Side-chain swaps in a minibinder against TsaE

A lone histidine stands on a helix at the binding site of TsaE, a tRNA threonylcarbamoyladenosine biosynthesis protein from Pseudomonadota. Beside it lies a leucine-rich surface, bordered by a strand bearing several arginines. The 64-residue minibinder lays a helix across that surface and pairs one of its own strands with the target's.

Target sequence: MTHAPGPMHASIELHGTLGAGKTSLVRHLLRALGVTGRIKSPSYAVLESYQLPAGEVSHFDFYRFNDPREWEDAGFREIFTAPGLKLSEWPEKAAGMLPTPTLAIHLEAQDDQSRRVRVEACTPEGQVLLDGLKGLST

Starting binder: MSLPEWESRFEDGAVEFVLPGADPNEPTEDLSPEERRRRAAERFDRLLAAAKRRLRAALLGRPQ

Here is the predicted structure of the unmutated complex.
């Protein structure tokens, strides 16, 4: 098997309430993937894109998304079928339009300020990513 | 890694990490709710920073 490290090809959904840490996670990931300079929240524009050495990263925030025509007119469907990494905050606002993600991440801040992060693999490719994450607790 | 406070559970197809809101090694002084939230957010941010290389490696498909 020679699936050498190449362009990223994954879709990650980020679930959680406001303030749960979704945007912080995305910012750290984008920095790790090579983004320099300002990282803007896409909440008004729905989408911010980054062209990185490992491939394209598309950061969606569907919080204000409510028009199915924008899904087609802005080309979001094509982005999700193309190579690259898709990071989607508030994916439930686009329920019914999003394809099955590679991973679903659920973040929850608790009343005692603890934070629970649950990562669920939704595809066989997602299981490979999940296995790589299991060492984070060491 | 100076933040050994991750707890994890492994299930078929999922993993869960639990990060305490307070460092068990910190002094047990009375902190306001706002100060506790600020410290918890800072710890989460540090843990994310420590984990991001592993996450990047996983997304690029590199073996551990």
């Amino acid at each position: 098997m020679t699936h050498a490290p190449g362009p990223m090809h994954a879709s990650i959904e980020l679930h959680g309430t406001l303030g749960a840490g979704k945007t912080s996670l995305v910012r750290h990931l984008l920095r790790a993937l090579g983004v320099t300079g300002r990282i803007k929240s896409p909440s008004y524009a729905v989408l911010e894109s980054y062209q990185l050495p490992a491939g394209e990263v598309s950061h969606f925030d569907f919080y204000r998304f409510n028009d199915p025509r924008e899904w087609e007119d802005a080309g979001f469907r094509e982005i999700f079928t193309a190579p690259g990494l898709k990071l989607s905050e508030w994916p439930e606002k686009a329920a019914g339009m999003l394809p099955t993600p590679t991973l679903a991440i659920h973040l929850e801040a608790q009343d005692d300020q603890s934070r629970r992060v649950r990562v669920e693999a939704c595809t066989p490719e997602g299981q490979v990513l999940l296995d790589g994450l299991k060492g984070l607790s060491t | 890694m100076s933040l050994p406070e991750w707890e994890s559970r492994f299930e078929d197809g999922a993993v869960e990490f639990v990060l305490p809101g307070a460092d068990p090694n910190e002094p047990t002084e009375d902190l306001s709710p706002e100060e506790r939230r600020r410290r918890a957010a800072e710890r989460f941010d540090r843990l994310l920073a420590a984990a991001k290389r592993r996450l990047r490696a996983a997304l690029l498909g590199r073996p551990q």

All structures and outcomes here are computed predictions, and nothing was measured. Each candidate makes one or more swaps in the binder and is compared with the baseline, the best design up to that point.

1. Problem: Leu48, on the binder's helix, rests against target Ser24 and Leu25. What does Leu48Asp do? Solution: The candidate ranks lower and is set aside. It cannot be placed reliably on the target, so its contacts are unknown. Burying a carboxylate beside a leucine is probably costly, since the charge must give up its surrounding water.

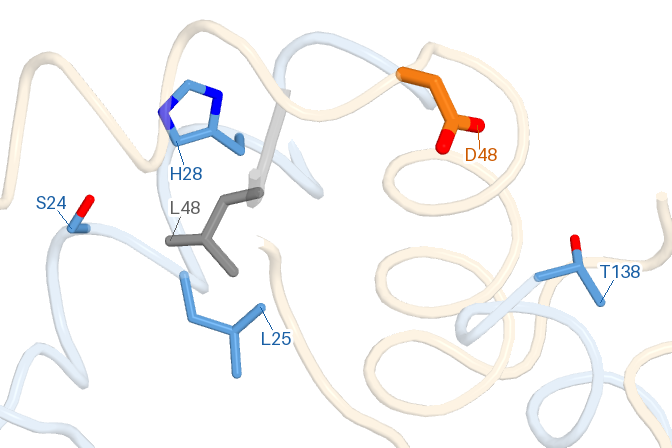
Leu48Asp overlaid on the baseline pose, with the old side chain gray, the new one orange and target Ser24, Leu25 and His28 blue. The close-ups each come from a single predicted structure, whose polar contacts are dashed; the text goes by what most predictions agree on, which may be fewer bonds.

2. Problem: Val15, on the binder's pairing strand, shares backbone hydrogen bonding with target Val119 and touches Leu130. How does Val15Tyr fare? Solution: The swap is predicted to be damaging, and valine stays. No dependable binding arrangement emerges. Tyrosine may be too long for a space that suits a compact, branched side chain.

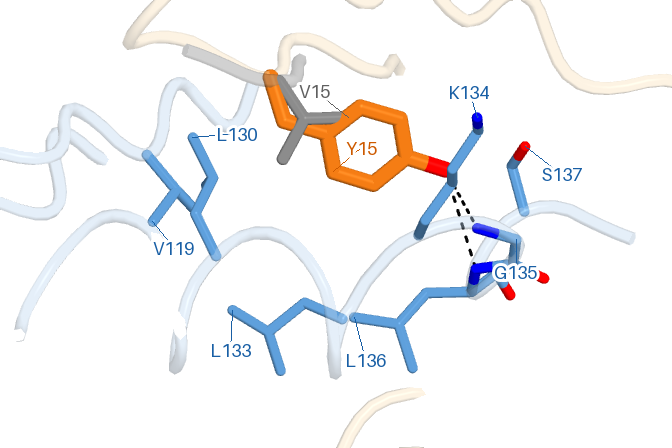
Val15Tyr with target Val119, Leu130 and Leu133 through Ser137.

3. Problem: Ala58, late in the binder's helix, meets target Leu129. What follows from Ala58Arg? Solution: This candidate ranks below the baseline and is dropped. Its position on the target is uncertain, but a long, charged side chain plausibly fits poorly where a methyl group met a hydrophobic surface.

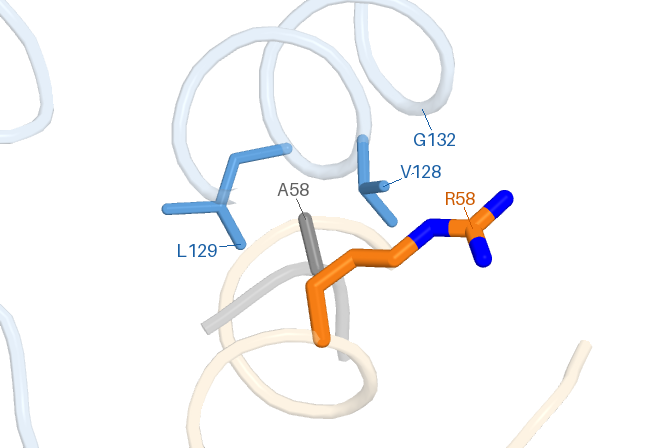
Ala58Arg with target Val128, Leu129 and Gly132.

4. Problem: Val18, on the pairing strand, only grazes target Arg115 and Arg116. What is the effect of Val18Phe? Solution: The modelled interface improves greatly, and this becomes the baseline. Phe18 lies against target Ser114 and Arg116, while binder Val15 and Phe17 gain packing on target Val119 and Val117, though a few contacts elsewhere lapse. The ring probably reaches surface that valine could not, helping to seat the strand.

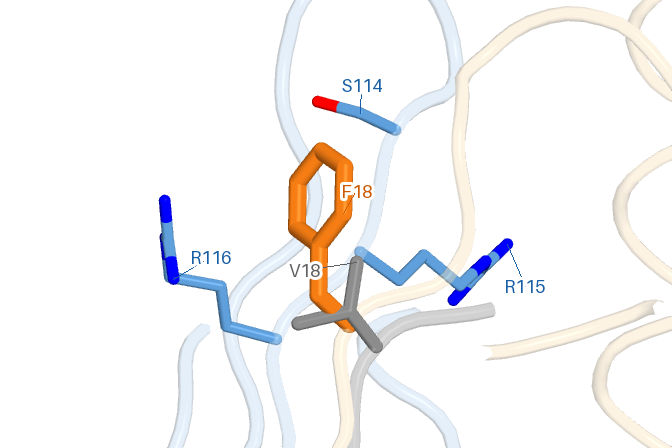
Val18Phe with target Ser114, Arg115 and Arg116.

5. Problem: Lys52, on the binder's helix, lies along target His28 and Ala32. How does Lys52Gln compare? Solution: It ranks lower and is not kept. Gln52 touches target His28 and Leu29, and binder Leu48 loses its contact with target Ser24. The shorter side chain may bring a polar amide onto a patch better served by lysine's hydrocarbon stem.

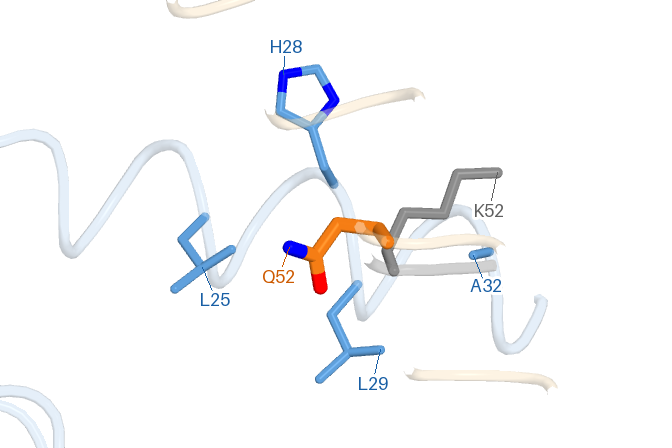
Lys52Gln with target Leu25, His28, Leu29 and Ala32.

6. Problem: On the same helix, Ala49 hardly reaches target His28, while Lys52 contacts His28 and Ala32. What comes of Ala49Gln/Lys52Met? Solution: The pair is predicted to be advantageous, and both swaps join the baseline. Gln49 leans on target His28, and Met52 spans Leu25, His28 and Leu29. Flexible, nonpolar methionine seems suited to those leucines, although neither swap can be credited alone.

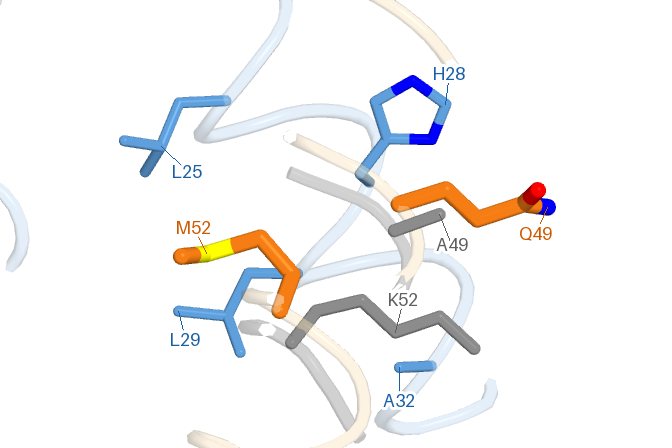
Ala49Gln/Lys52Met with target Leu25, His28, Leu29 and Ala32.

7. Problem: Binder Met52 now sits among target Leu25, His28 and Leu29. What happens with Met52Tyr? Solution: The modelled interface deteriorates sharply, so methionine remains. Tyrosine touches the same target residues, and the contacts do not explain the drop.

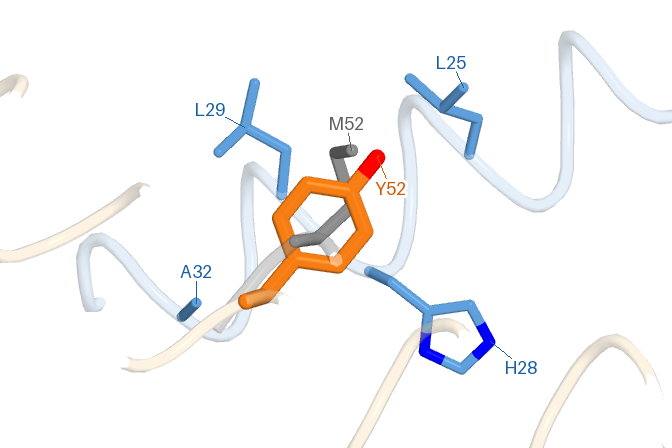
Met52Tyr with target Leu25, His28, Leu29 and Ala32.

8. Problem: On the binder's helix, Phe44 contacts target Leu107, Arg115 and Val117, and Met52 contacts Leu25, His28 and Leu29. Where does Phe44Leu/Met52Leu rank? Solution: It ranks far lower and is discarded. There is no trustworthy pose from which to read contacts. Both positions stay hydrophobic, which suggests a problem of shape, but either swap or both could be responsible.

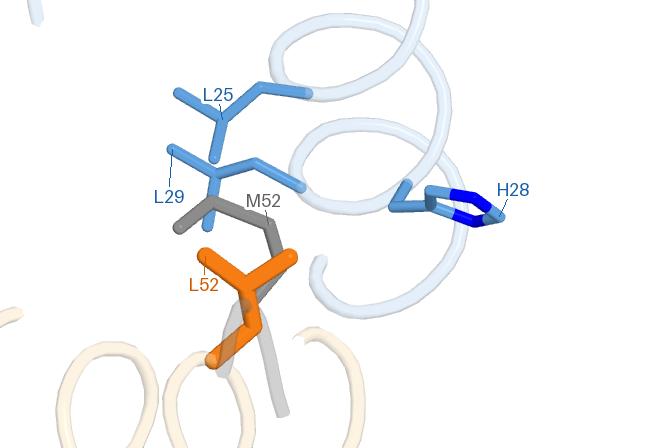
Met52Leu with target Leu25, His28 and Leu29.

9. Problem: Phe17, on the pairing strand, meets target Val117 through both backbone hydrogen bonding and packing. What does Phe17Trp change? Solution: The swap is predicted to be tolerated, with no clear gain, and is not carried forward. Trp17 keeps those contacts and also reaches target Val119, Leu133 and Leu136, while binder Arg56 loses a hydrogen bond to target Ala32. There appears to be room for a larger ring, but little need for one.

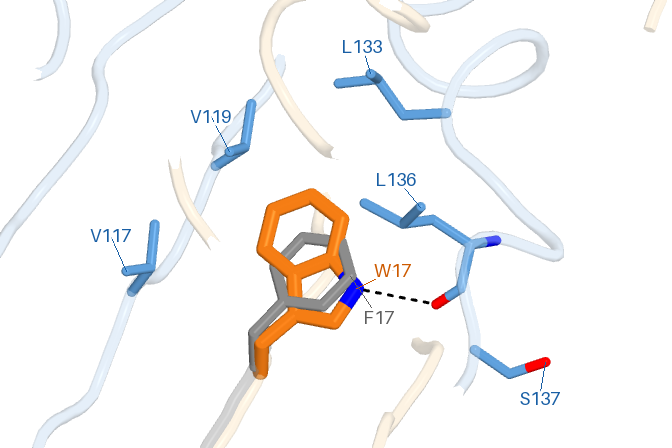
Phe17Trp with target Val117, Val119, Leu133 and Leu136.

10. Problem: Phe10, on the binder's first strand, touches target Lys134, and Met52 touches Leu25, His28 and Leu29. How does Phe10Trp/Met52Tyr fare? Solution: It ranks about level with the baseline, which stands. Trp10 covers target Leu130, Leu133 and Lys134. Tyr52 shifts to target Leu29, Ala32 and Leu33 and hydrogen bonds to the Ala32 backbone, taking over contacts from binder Arg56. Since tyrosine alone ranks far lower, Trp10 appears to compensate, perhaps through its broader packing or by letting the helix settle differently.

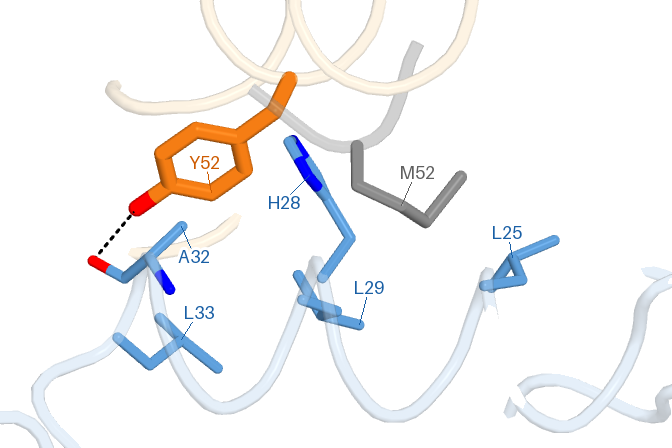
Met52Tyr with target Leu25, His28, Leu29, Ala32 and Leu33.

11. Problem: Binder Phe44 lies against target Leu107, Arg115 and Val117, while Leu47, a helical turn away, just brushes Val117. What results from Phe44Gly/Leu47Trp? Solution: The modelled interface deteriorates, and neither swap is kept. Gly44 scarcely meets target Arg115, Trp47 finds no lasting partner, and binder Glu11 loses its salt bridge to target Arg118. Glycine may loosen the helix while the new ring fails to replace the old, but the effects cannot be separated.

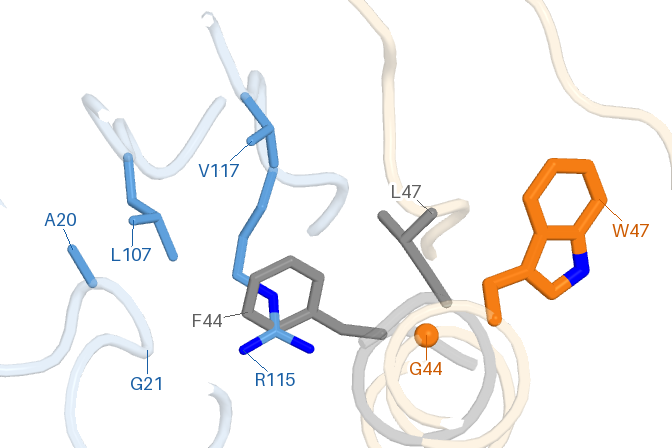
Phe44Gly/Leu47Trp with target Leu107, Arg115 and Val117.

12. Problem: With binder Phe44 still against target Leu107, Arg115 and Val117, what does Phe44Ala do? Solution: The ranking hardly moves, and the baseline keeps phenylalanine. Ala44 only skims target Gln113 and Arg115, but binder Gly21 gains a backbone hydrogen bond to target Ser114, and binder Ala41 meets Gln113. These nearby adjustments may offset the missing ring, with alanine preserving the helix.

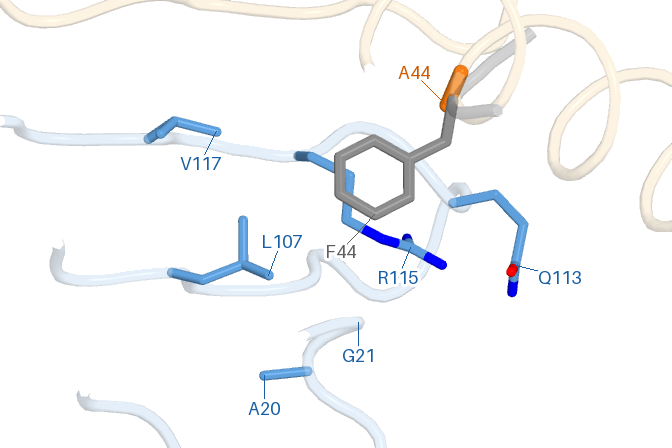
Phe44Ala with target Leu107, Gln113, Arg115 and Val117.

13. Problem: Arg56, on the binder's helix, touches target Ala32 and Leu33 and hydrogen bonds to the Ala32 backbone. What follows from Arg56Ala? Solution: The candidate ranks higher and becomes the baseline. Ala56 keeps both packing partners without the hydrogen bond. Binder Leu55 and Leu60 reach target Leu103 and Leu33, and the backbone of binder Gly13 bonds to target Gln127. Removing a bulky, charged group may let the helix nestle closer.

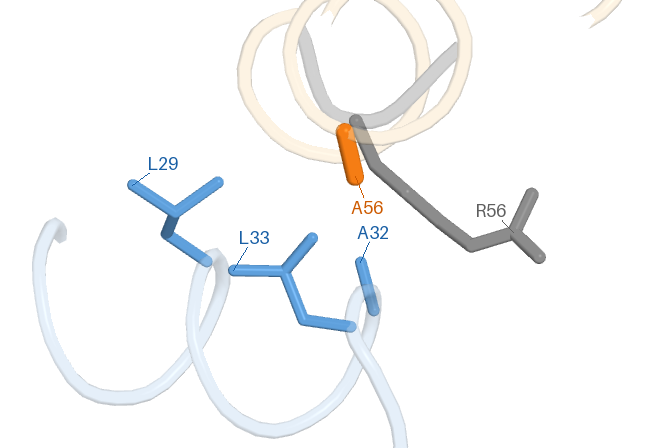
Arg56Ala with target Leu29, Ala32 and Leu33.

14. Problem: On the binder's helix, Asp45 touches and hydrogen bonds to target His28, while Leu47 has only glancing contact with Val117 and Leu136. How does Asp45Phe/Leu47Phe compare? Solution: Together the swaps are predicted to be damaging, and both are dropped. Phe45 still meets His28 but cannot make the hydrogen bond, and Phe47 holds no consistent contact. Binder Glu5 and Trp6 also lose packing on the target's tail. The lost bond may matter, though this pair does not isolate it.

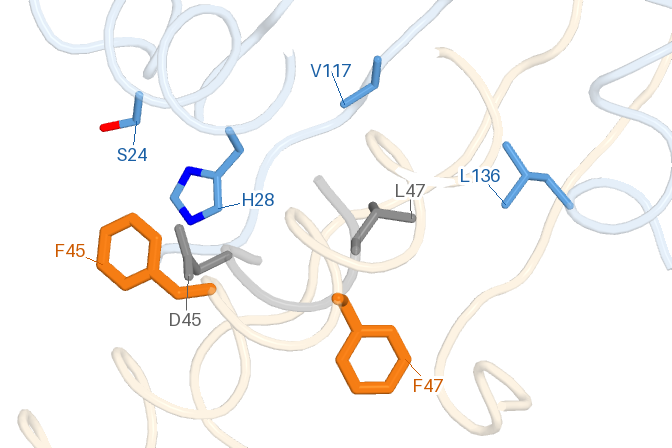
Asp45Phe/Leu47Phe with target Ser24, His28, Val117 and Leu136.

15. Problem: Leu19, on the pairing strand, bonds backbone to backbone with target Arg115 and also rests against it. What is the effect of Leu19Asp? Solution: The candidate ranks lower, so leucine stays. Asp19 retains the backbone bond but loses the packing, and no salt bridge appears. This arginine seems to serve as a surface to lean on more than as a charge to pair with.

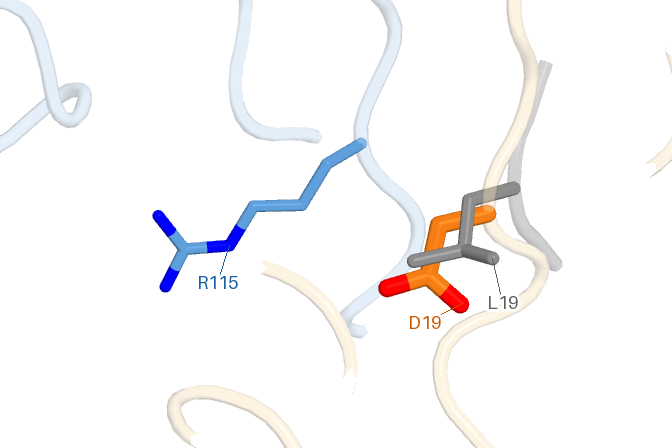
Leu19Asp with target Arg115.

16. Problem: Binder Leu48 sits against target Ser24 and Leu25. What happens with Leu48Phe? Solution: The modelled interface deteriorates greatly, and the baseline is retained. Phe48 leaves both partners for target Leu107, and binder Trp6 and Gly13 lose contacts farther away. Since aspartate also ranks lower here, the position probably calls for leucine's size and shape as well as its nonpolar character.

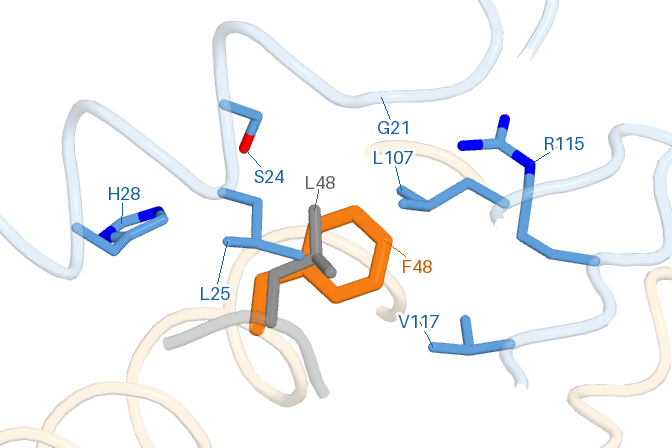
Leu48Phe with target Ser24, Leu25, His28 and Leu107.

17. Problem: Arg54, on the binder's helix, hydrogen bonds to the backbone of target Gly132 and Lys134 and touches Leu136. What comes of Arg54Tyr? Solution: The swap is predicted to be tolerated, ranking about the same, and is not adopted. Tyr54 lies against target Leu133, Gly135 and Leu136 without those bonds. Ring packing apparently makes a roughly even trade for the polar contacts.

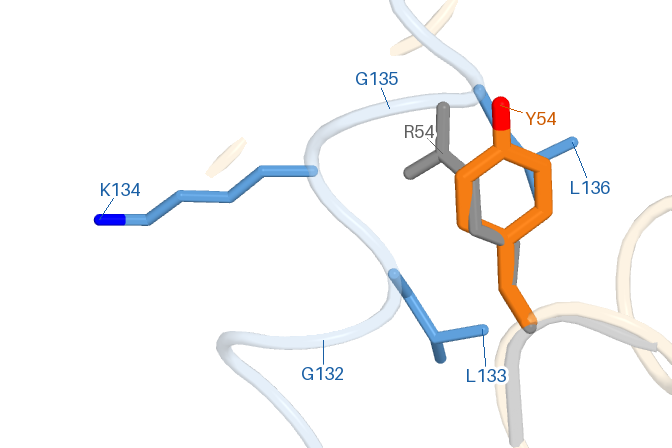
Arg54Tyr with target Gly132 through Leu136.

The best design overall is candidate 13, which carries Val18Phe/Ala49Gln/Lys52Met/Arg56Ala. It ranks far higher than the start, and its interface is predicted with confidence.

Final binder: MSLPEWESRFEDGAVEFFLPGADPNEPTEDLSPEERRRRAAERFDRLLQAAMRRLAAALLGRPQ

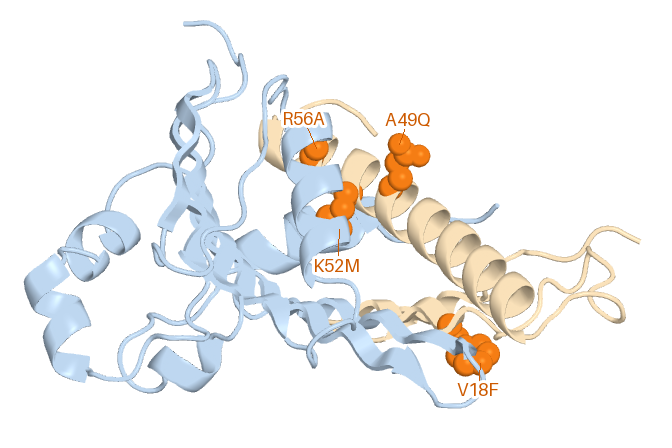
The final complex, with the target pale blue, the binder pale orange and side chains that differ from the start as orange spheres.

The predictions favor a binder strand whose residues 15, 17 and 19 pair with target Val119, Val117 and Arg115. They prefer compact valine at 15, phenylalanine or tryptophan at 17, leucine at 19 and especially phenylalanine at 18, against target Ser114 and Arg116. On the binder's helix they favor Leu48 against target Leu25, with Asp45, Gln49 and Met52 gathered around target His28. Small alanines suit 56 and 58, amid the binder leucines at 55, 59 and 60 that cover hydrophobic surface. Binder position 44 accepts alanine as well as phenylalanine, and 54 accepts tyrosine as well as arginine.

In the binder, the predictions disfavor aspartate at 19 or 48, arginine at 58, tyrosine at 15, phenylalanine at 48, and glutamine or tyrosine as a lone swap at 52. They also count against leucines placed together at 44 and 52, and against both combinations that put a ring at 47, where it finds no steady partner on the target.